# Substitutions in a minibinder against a DUF1579 domain-containing protein

The target was a DUF1579 domain-containing protein from Myxococcia.

Target sequence: MADTPSASRILESDAGTWDVEVEVRPIPGAAPQKSSGVSVNRIVGGRWLVSDFKNETSGFEGHGVYGWDATKGKYTGVWVDAMRSFLAVAEGDYDDATATMTLAAEAQLPDRVLRWREVTERLDEDTRVYRSIFVLPDGGEFETMTATYRRRRG

Starting binder sequence: MKEEEKILEKLSPKAQFVAYFLLLQIYLAKFAGLDFISEEELDSYNFDKFSKEEVEKMKEIIREFKKEYELTEEEFELLMKFVDKLFA

Backbone model:
Amino acid sequence: MADTPSASRILESDAGTWDVEVEVRPIPGAAPQKSSGVSVNRIVGGRWLVSDFKNETSGFEGHGVYGWDATKGKYTGVWVDAMRSFLAVAEGDYDDATATMTLAAEAQLPDRVLRWREVTERLDEDTRVYRSIFVLPDGGEFETMTATYRRRRG
Amino acid sequence: MKEEEKILEKLSPKAQFVAYFLLLQIYLAKFAGLDFISEEELDSYNFDKFSKEEVEKMKEIIREFKKEYELTEEEFELLMKFVDKLFA
């Protein structure tokens, strides 16, 4: 890994077209439901990562916008998708030692707030592993989704 | 193999996703101390529509969930009502 990268360099490294393999687990230990899709990520204004995701198996569509908030000293983001009428908000940090972005996310639903953690590990220049980890009221966790991104080469 | 798993294998990927979503909601309420998903929240989701055959299979799965996870009558009827709304 290079020297401590700036926030914009971290986000810029995620730009491009990615083939995505998705695994969803509804409860701990269940066999995953597998699907695949494409994420098209671009940088806006030299600082905002705009991600457009389409699951080709199911037709699911989602969109994220992520950036560095210098006032908070944190990465921040929002996510919307075609399945829900509520947006998710997220904020967190990048760990140089593990090459891992960790965002604490939440969404306000009619009768409750859902909270989860989004952990994205950068395995190399062309591979990302995203995990969605549901956070329970008692502090327990279980991983509901894993998405493996591989940079498309054509 | 659990009876609901045998039924799940016969569903389309999109219908399986609905069943998985419902199982997650049951798990959160029964084992994680959250409130059971409300009708308002269920109605806020934009799920696909399905054939009568797949809706009936989803209902069979919910009946198995009722037994396995000891759903209350109110919880069970909510999920059955929800799945009926997914009929094309």
């Amino acid at each position: 890994m290079a020297d401590t990268p700036s926030a914009s360099r971290i986000l810029e490294s995620d730009a491009g077209t990615w083939d995505v393999e998705v695994e969803v687990r509804p409860i701990p230990g269940a066999a995953p439901q597998k699907s695949s899709g494409v994420s098209v990520n671009r940088i806006v204004g030299g600082r905002w990562l705009v991600s457009d995701f389409k699951n080709e198996t199911s037709g699911f569509e989602g969109h994220g916008v992520y950036g560095w908030d210098a006032t908070k000293g944190k990465y921040t983001g929002v996510w919307v998708d075609a399945m829900r009428s509520f947006l998710a908000v997220a904020e967190g940090d990048y760990d140089d030692a593990t090459a891992t972005m960790t965002l604490a996310a939440e969404a306000q639903l009619p009768d409750r707030v859902l909270r989860w953690r989004e952990v994205t590990e950068r395995l190399d220049e062309d591979t990302r592993v995203y995990r969605s980890i549901f956070v329970l009221p008692d502090g327990g966790e279980f991983e509901t989704m894993t998405a493996t991104y591989r940079r498309r080469r054509g | 193999m659990k009876e609901e798993e045998k039924i799940l294998e016969k569903l389309s990927p999109k219908a399986q996703f609905v069943a998985y979503f419902l199982l997650l909601q049951i798990y959160l309420a029964k084992f994680a101390g959250l409130d059971f998903i409300s009708e308002e929240e269920l109605d806020s989701y934009n799920f696909d529509k399905f054939s009568k055959e797949e809706v009936e299979k989803m209902k069979e799965i919910i009946r198995e969930f009722k037994k396995e996870y000891e759903l209350t009558e109110e919880e069970f009827e909510l999920l059955m009502k929800f799945v009926d709304k997914l009929f094309a």

All structures and effects on binding below were computed rather than measured, and are best read as plausible estimates.

## 1. Q16E/E40Y/N46D

In the starting binder, Q16 grazed target Q33, and E40 rested on target P110 near the like-charged D111. Binder N46 lay against target M83 and hydrogen-bonded to the backbones of A82 and M83.

The predicted verdict on Q16E/E40Y/N46D was a large loss. The variant could not be placed reliably on the target, so the start remained the working design. Aspartate lacks asparagine's side-chain hydrogen-bond donor, which may have mattered beside the target backbone, but no substitution was tested alone.

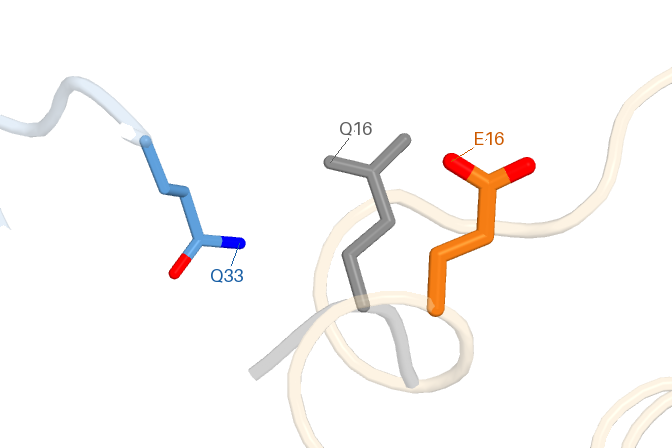
Binder Q16E beside target Q33, with the variant laid onto the earlier pose, the old side chain gray, the new one orange and the target blue. Only one of the repeated predictions is pictured each time, with dashes for its possible hydrogen bonds; the text counts only contacts that most of the models share.

## 2. L23T/E41L/Y45S

Binder L23, in helix 2, touched target P26 and I27. E41, in helix 3, met target L109 and P110 and formed a salt bridge with R112, while binder loop residue Y45 leaned on target M83 and R84.

With L23T/E41L/Y45S, the binder was predicted to be far poorer than the working design. No dependable pose emerged. Losing a salt bridge while shrinking two packing side chains probably removed too much support.

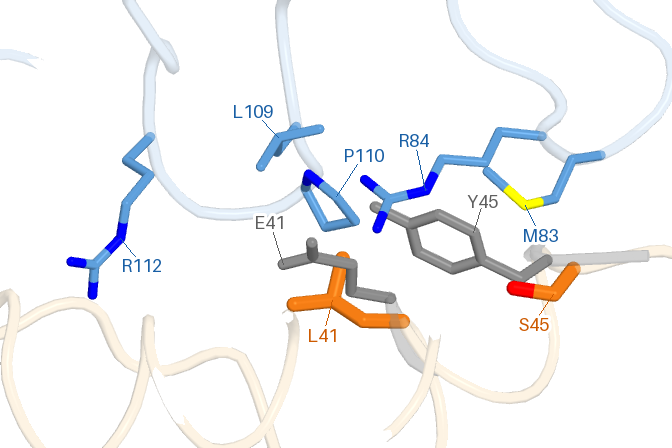
Binder E41L and Y45S with target M83, R84, L109, P110 and R112.

## 3. A32S/I37V

Both positions sat in the binder loop after helix 2. A32 brushed target L136 and P137, and I37 only just reached target R112.

Modelled binding after A32S/I37V remained comparable, and the working design was kept. S32 and V37 made the same faint contacts, suggesting that these peripheral positions tolerated conservative changes.

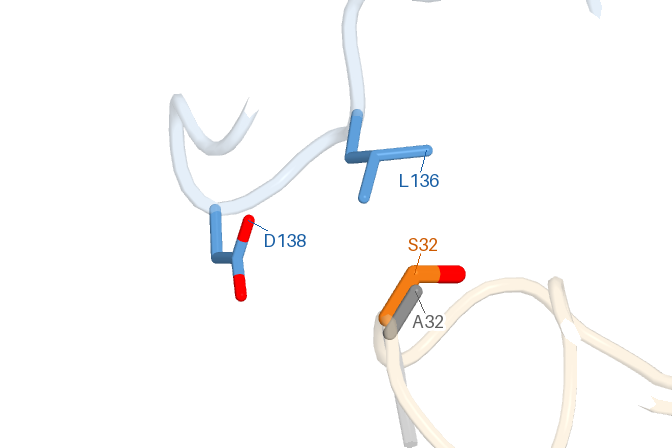
Binder A32S near target L136 and D138.

## 4. L28M/E40K

Binder L28, in helix 2, lay against target F134. Binder E40 sat on target P110, with its negative charge close to that of D111.

With L28M/E40K, the complex was expected to form more readily, and this variant became the working design. M28 kept the contact with target F134, and K40 kept target P110 without the charge conflict, although binder E41 now lay near D111. Lysine plausibly suited this acidic spot, and flexible methionine may have fitted the aromatic ring better. Their contributions were not separated.

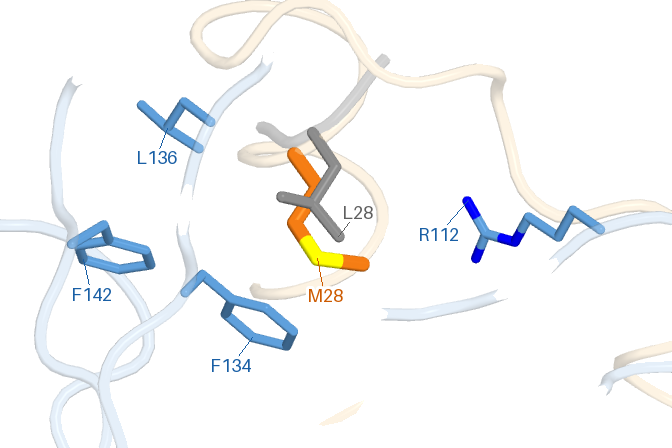
Binder L28M among target R112, F134, L136 and F142.

## 5. Y20F/K67E

Binder Y20, in helix 2, nestled against target P26 and Q33. K67, in helix 4, had no consistent contact with the target.

In the prediction, Y20F/K67E rendered the binder far less sticky toward the target, with no trustworthy bound arrangement. The missing tyrosine hydroxyl was the more direct suspect, although the charge reversal could have disturbed the binder itself.

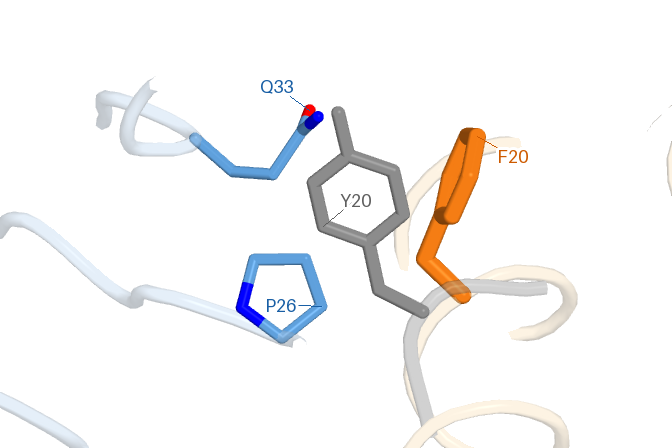
Binder Y20F with target P26 and Q33.

## 6. Q16Y/Y20F/S38T

In the working design, Q16 hydrogen-bonded to target Q33, Y20 touched target P26 and Q33, and loop residue S38 hydrogen-bonded to target D111.

For Q16Y/Y20F/S38T, the computed verdict was a loss. T38 preserved its hydrogen bond, but Y16 merely rested against target Q33, and F20 lay on target V24, R25 and P26. Elsewhere, binder S44 gained a backbone hydrogen bond to target S85, and binder A32 lost target L136. Weaker polar engagement of Q33 seemed a likely cost.

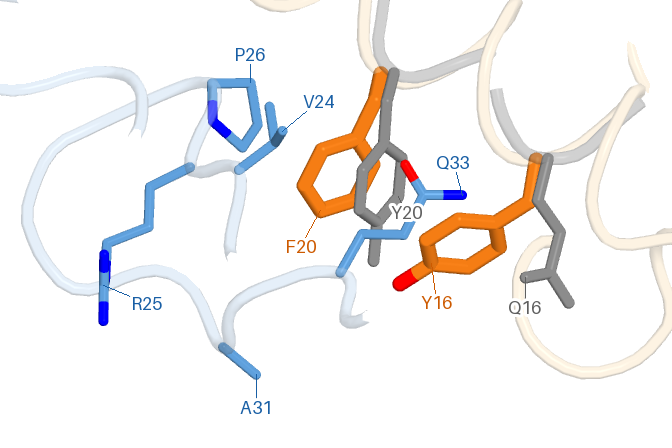
Binder Y20F and Q16Y with target V24, R25, P26, A31 and Q33.

## 7. Q16Y/Y20F

This variant repeated the substitutions at binder Q16 and Y20, which both contacted target Q33, but left binder S38 alone.

Q16Y/Y20F gave what was predicted to be a poorer binder than the working design. Y16 and F20 made the same contacts as in the preceding variant, and binder L24 lost its contact with target P26. S38T was therefore not needed for the decline, which pointed again to the changes around Q33.

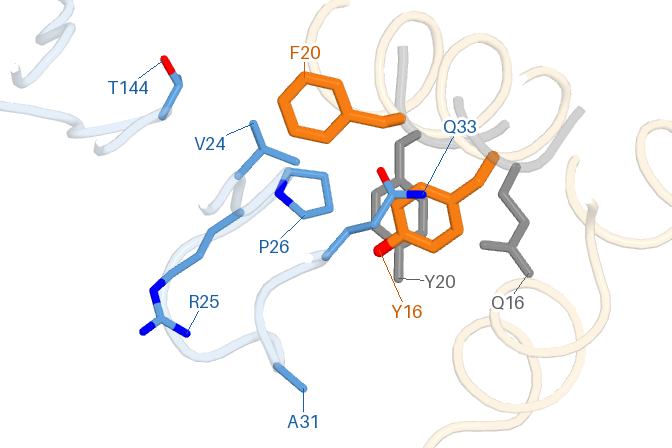
Binder Y20F and Q16Y with target V24, R25, P26, A31, Q33 and T144.

## 8. P13N/N46E

Binder P13, early in helix 2, touched target T57. Binder loop residue N46 bonded to the backbones of target A82 and M83.

Predicted binding deteriorated after P13N/N46E. N13 still reached T57, and E46 retained both the packing and the main-chain bond with M83, but the bond to A82 disappeared. Glutamate's side chain cannot donate to a backbone carbonyl, a possible cause shared with the earlier aspartate. Losing proline's rigidity may also have contributed.

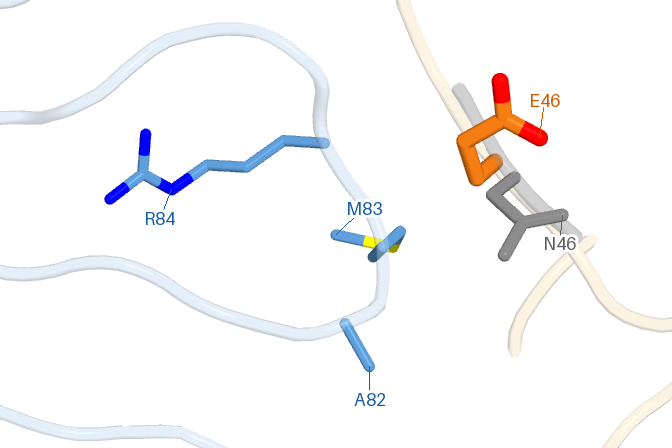
Binder N46E beside target A82, M83 and R84.

## 9. K14L/E41R

Binder K14, in helix 2, lay on target S58. Binder E41 touched target L109 and P110, sat near D111 and paired with R112.

Given K14L/E41R, the complex was expected to form much less readily, and no reliable pose was found. Arginine probably turned the attraction to R112 into repulsion, outweighing any relief near D111, though K14L could not be cleared of a role.

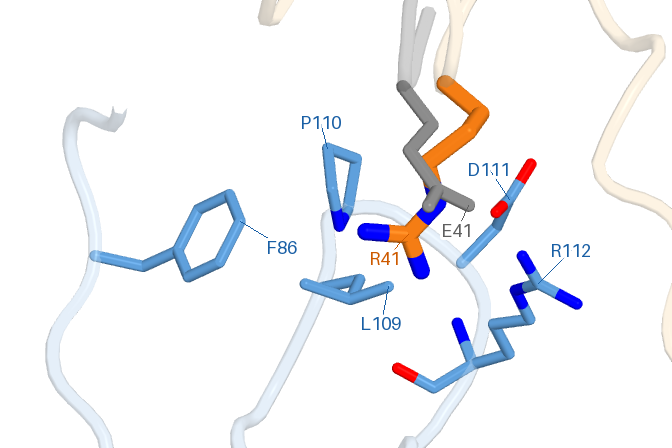
Binder E41R, laid onto the earlier pose, with target F86, L109, P110, D111 and R112.

## 10. Y27K/A32R

Binder Y27, in helix 2, covered target I27, P28 and F142, and binder A32 now rested on target L136.

Y27K/A32R left the modelled binder much less sticky toward the target. Its placement became uncertain, plausibly because both substitutions put long, charged side chains against a nonpolar surface that could not compensate them for shedding water.

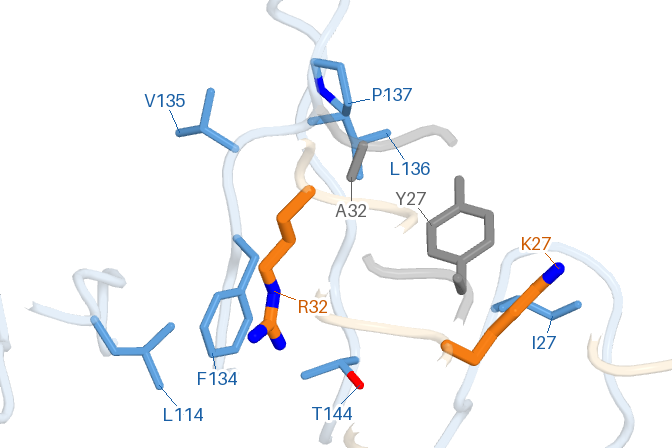
Binder Y27K and A32R with target I27, L114, F134, L136 and P137.

## 11. L23V/N46M

Binder L23 spanned target P26 and I27, while binder N46 held the target backbone at A82 and M83.

L23V/N46M was assessed as a predicted loss. The shorter V23 reached only P26. M46 kept the M83 contacts and added packing against target S85, but lost the A82 hydrogen bond; binder S44 also gained contact with target P110. The extra packing apparently did not make up for the lost I27 contact and asparagine amide.

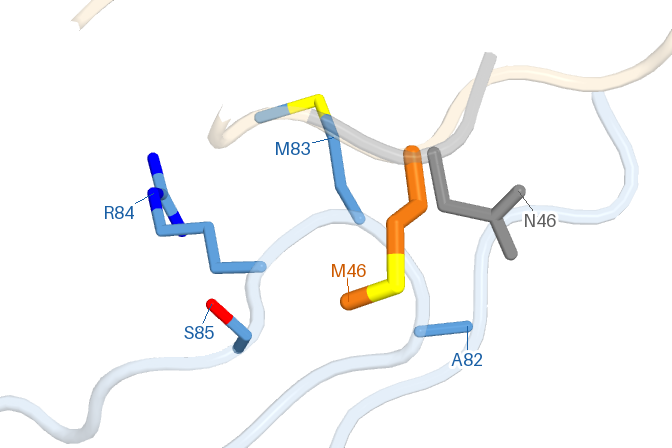
Binder N46M with target A82, M83, R84 and S85.

## 12. P13N/L34I

Binder P13 touched target T57, and binder loop residue L34 lay against target P137.

Carrying P13N/L34I, the binder was predicted to be far poorer than the working design and had no well-defined pose. The old contacts did not explain so large a drop. Both variants containing P13N had declined, hinting that proline helped shape the start of helix 2, but it was never changed alone.

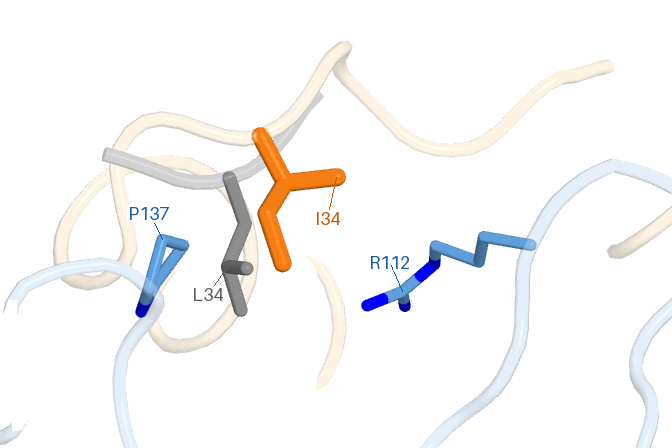
Binder L34I near target R112 and P137.

## 13. M28Y/K40L

Binder M28 leaned on target F134, and binder K40 on target P110.

Computed binding deteriorated sharply after M28Y/K40L, leaving no credible complex to inspect. A rigid tyrosine ring may have been too bulky where leucine and methionine had fitted. L40 also gave up the positive charge near target D111, so either substitution could have been responsible.

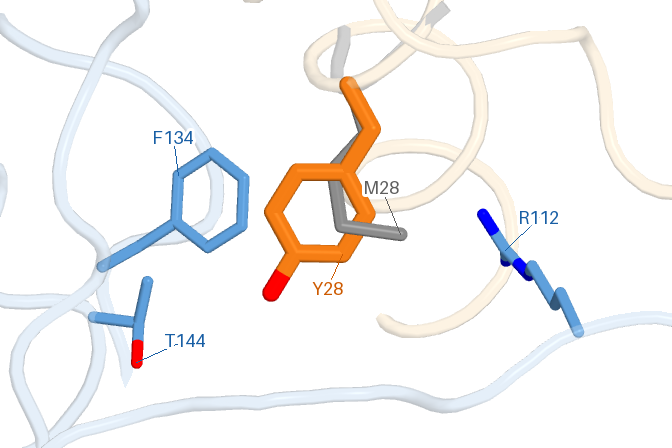
Binder M28Y with target R112, F134 and T144.

## 14. K14N/L34Q/S44L

Binder K14 touched target S58, and L34 touched target P137. Binder S44, in helix 3, only skimmed target M83, R84, S85, F86 and P110.

With K14N/L34Q/S44L, the complex was predicted to form far more readily, and the variant became the working design. L44 settled against target S85, F86 and P110 and made a main-chain hydrogen bond with S85. N14 bonded to the backbone of target S58, and binder N46 gained a bond to S85.

Q34 merely grazed target R112, and binder Y27, A32 and E41 lost target F142, L136 and P110, respectively. Leucine filling an underused hydrophobic patch, together with the new hydrogen bonds, plausibly outweighed those losses.

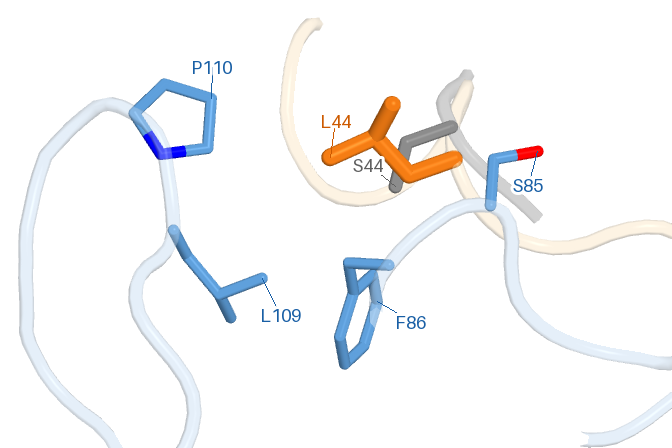
Binder S44L with target S85, F86, L109 and P110.

## 15. L24Y/E41M/Y45L

Binder L24, in helix 2, met target P26. Binder E41 touched target L109 and formed the R112 salt bridge, and binder Y45 lay on target R84 and F86.

In the model, L24Y/E41M/Y45L made the binder far less sticky toward the target, and no convincing pose remained. Leucine, arginine and methionine at position 41 had all accompanied large losses. This suggested that the salt bridge mattered, although each came with other substitutions.

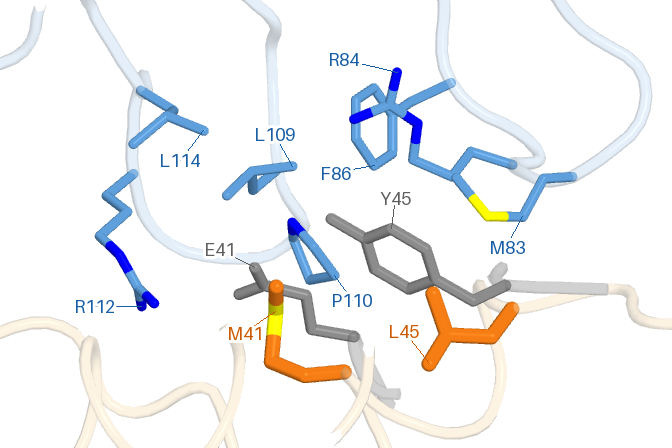
Binder E41M and Y45L with target M83, R84, F86, L109, P110 and R112.

## 16. Y20W/N46P/Y69L

Binder Y20 touched target P26 and Q33 and now hydrogen-bonded to the backbone of A31. Binder N46 bonded to target M83 and S85, while Y69, in binder helix 4, brushed target I27.

The modelled verdict on Y20W/N46P/Y69L was a large loss, with no secure placement. Proline lacks both a backbone NH and a polar side chain, and tryptophan is larger than tyrosine and has no hydroxyl. Either could have broken the existing hydrogen bonds.

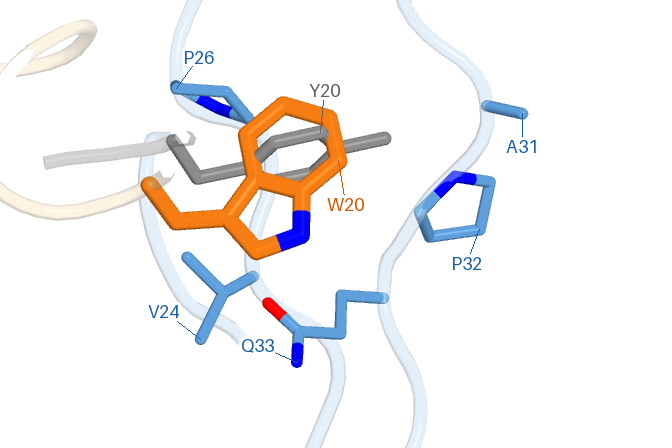
Binder Y20W with target V24, P26, A31, P32 and Q33.

## 17. L24Q/Q34L/L44S

This variant changed binder L24, which touched target P26, and reversed two earlier substitutions. Binder Q34 grazed target R112, and L44 contacted target S85, F86 and P110.

L24Q/Q34L/L44S yielded a binder expected to be poorer than the working design. Q24 still met P26, and L34 reached target F134 and P137. S44 kept only P110, while binder N46 traded its S85 bond for the earlier one to target A82. The decline despite retaining N14 supported a role for L44, without isolating it.

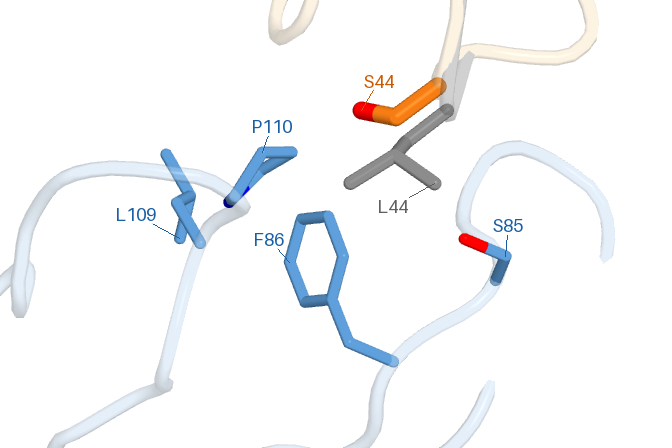
Binder L44S with target S85, F86, L109 and P110.

## The final design and what the predictions favored

The best design was variant 14, carrying K14N/L28M/L34Q/E40K/S44L. It was predicted to bind far better than the start, with a confidently modelled interface.

Final binder sequence: MKEEEKILEKLSPNAQFVAYFLLLQIYMAKFAGQDFISEKELDLYNFDKFSKEEVEKMKEIIREFKKEYELTEEEFELLMKFVDKLFA

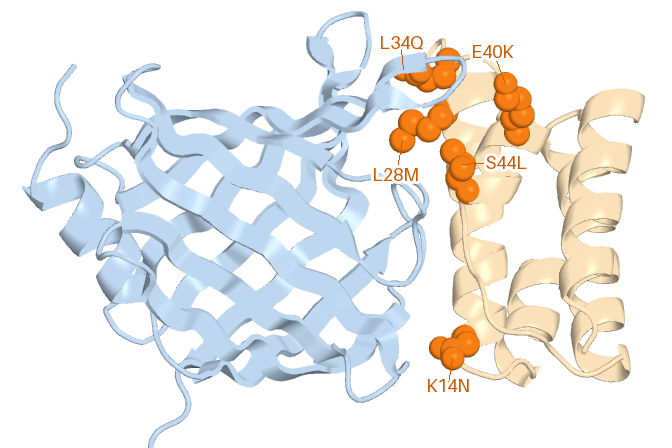
The whole final complex, with the target pale blue, the binder pale orange and side chains that differ from the start as orange spheres.

Substitutions always came in groups, so preferences at single positions remained inferences. Along binder helix 2, the predictions favored nonpolar and aromatic side chains: F17 on target M83, Y20, L23, L24 and Y27 across target P26 to P28, and a flexible M28 on target F134. Hydrogen bonds accompanied this packing, from binder N14, Q16, Y20 and Q25 to target S58, Q33, A31 and R112, respectively.

Around helix 3, they favored a hydroxyl at binder position 38 for target D111, lysine at 40, glutamate at 41 for target R112, and leucine at 44 against target F86 and P110. In the following binder loop, aromatic Y45 and F47 flanked a hydrogen-bonding N46 along target M83 to F86.

Conservative changes at binder positions 32 and 37 made little difference. The predictions disfavored variants that replaced binder P13, Y20, E41 or N46, shortened L23 or Y45, placed a bulky ring at 28, or put positive charges at 27 and 32 against the target's nonpolar surface.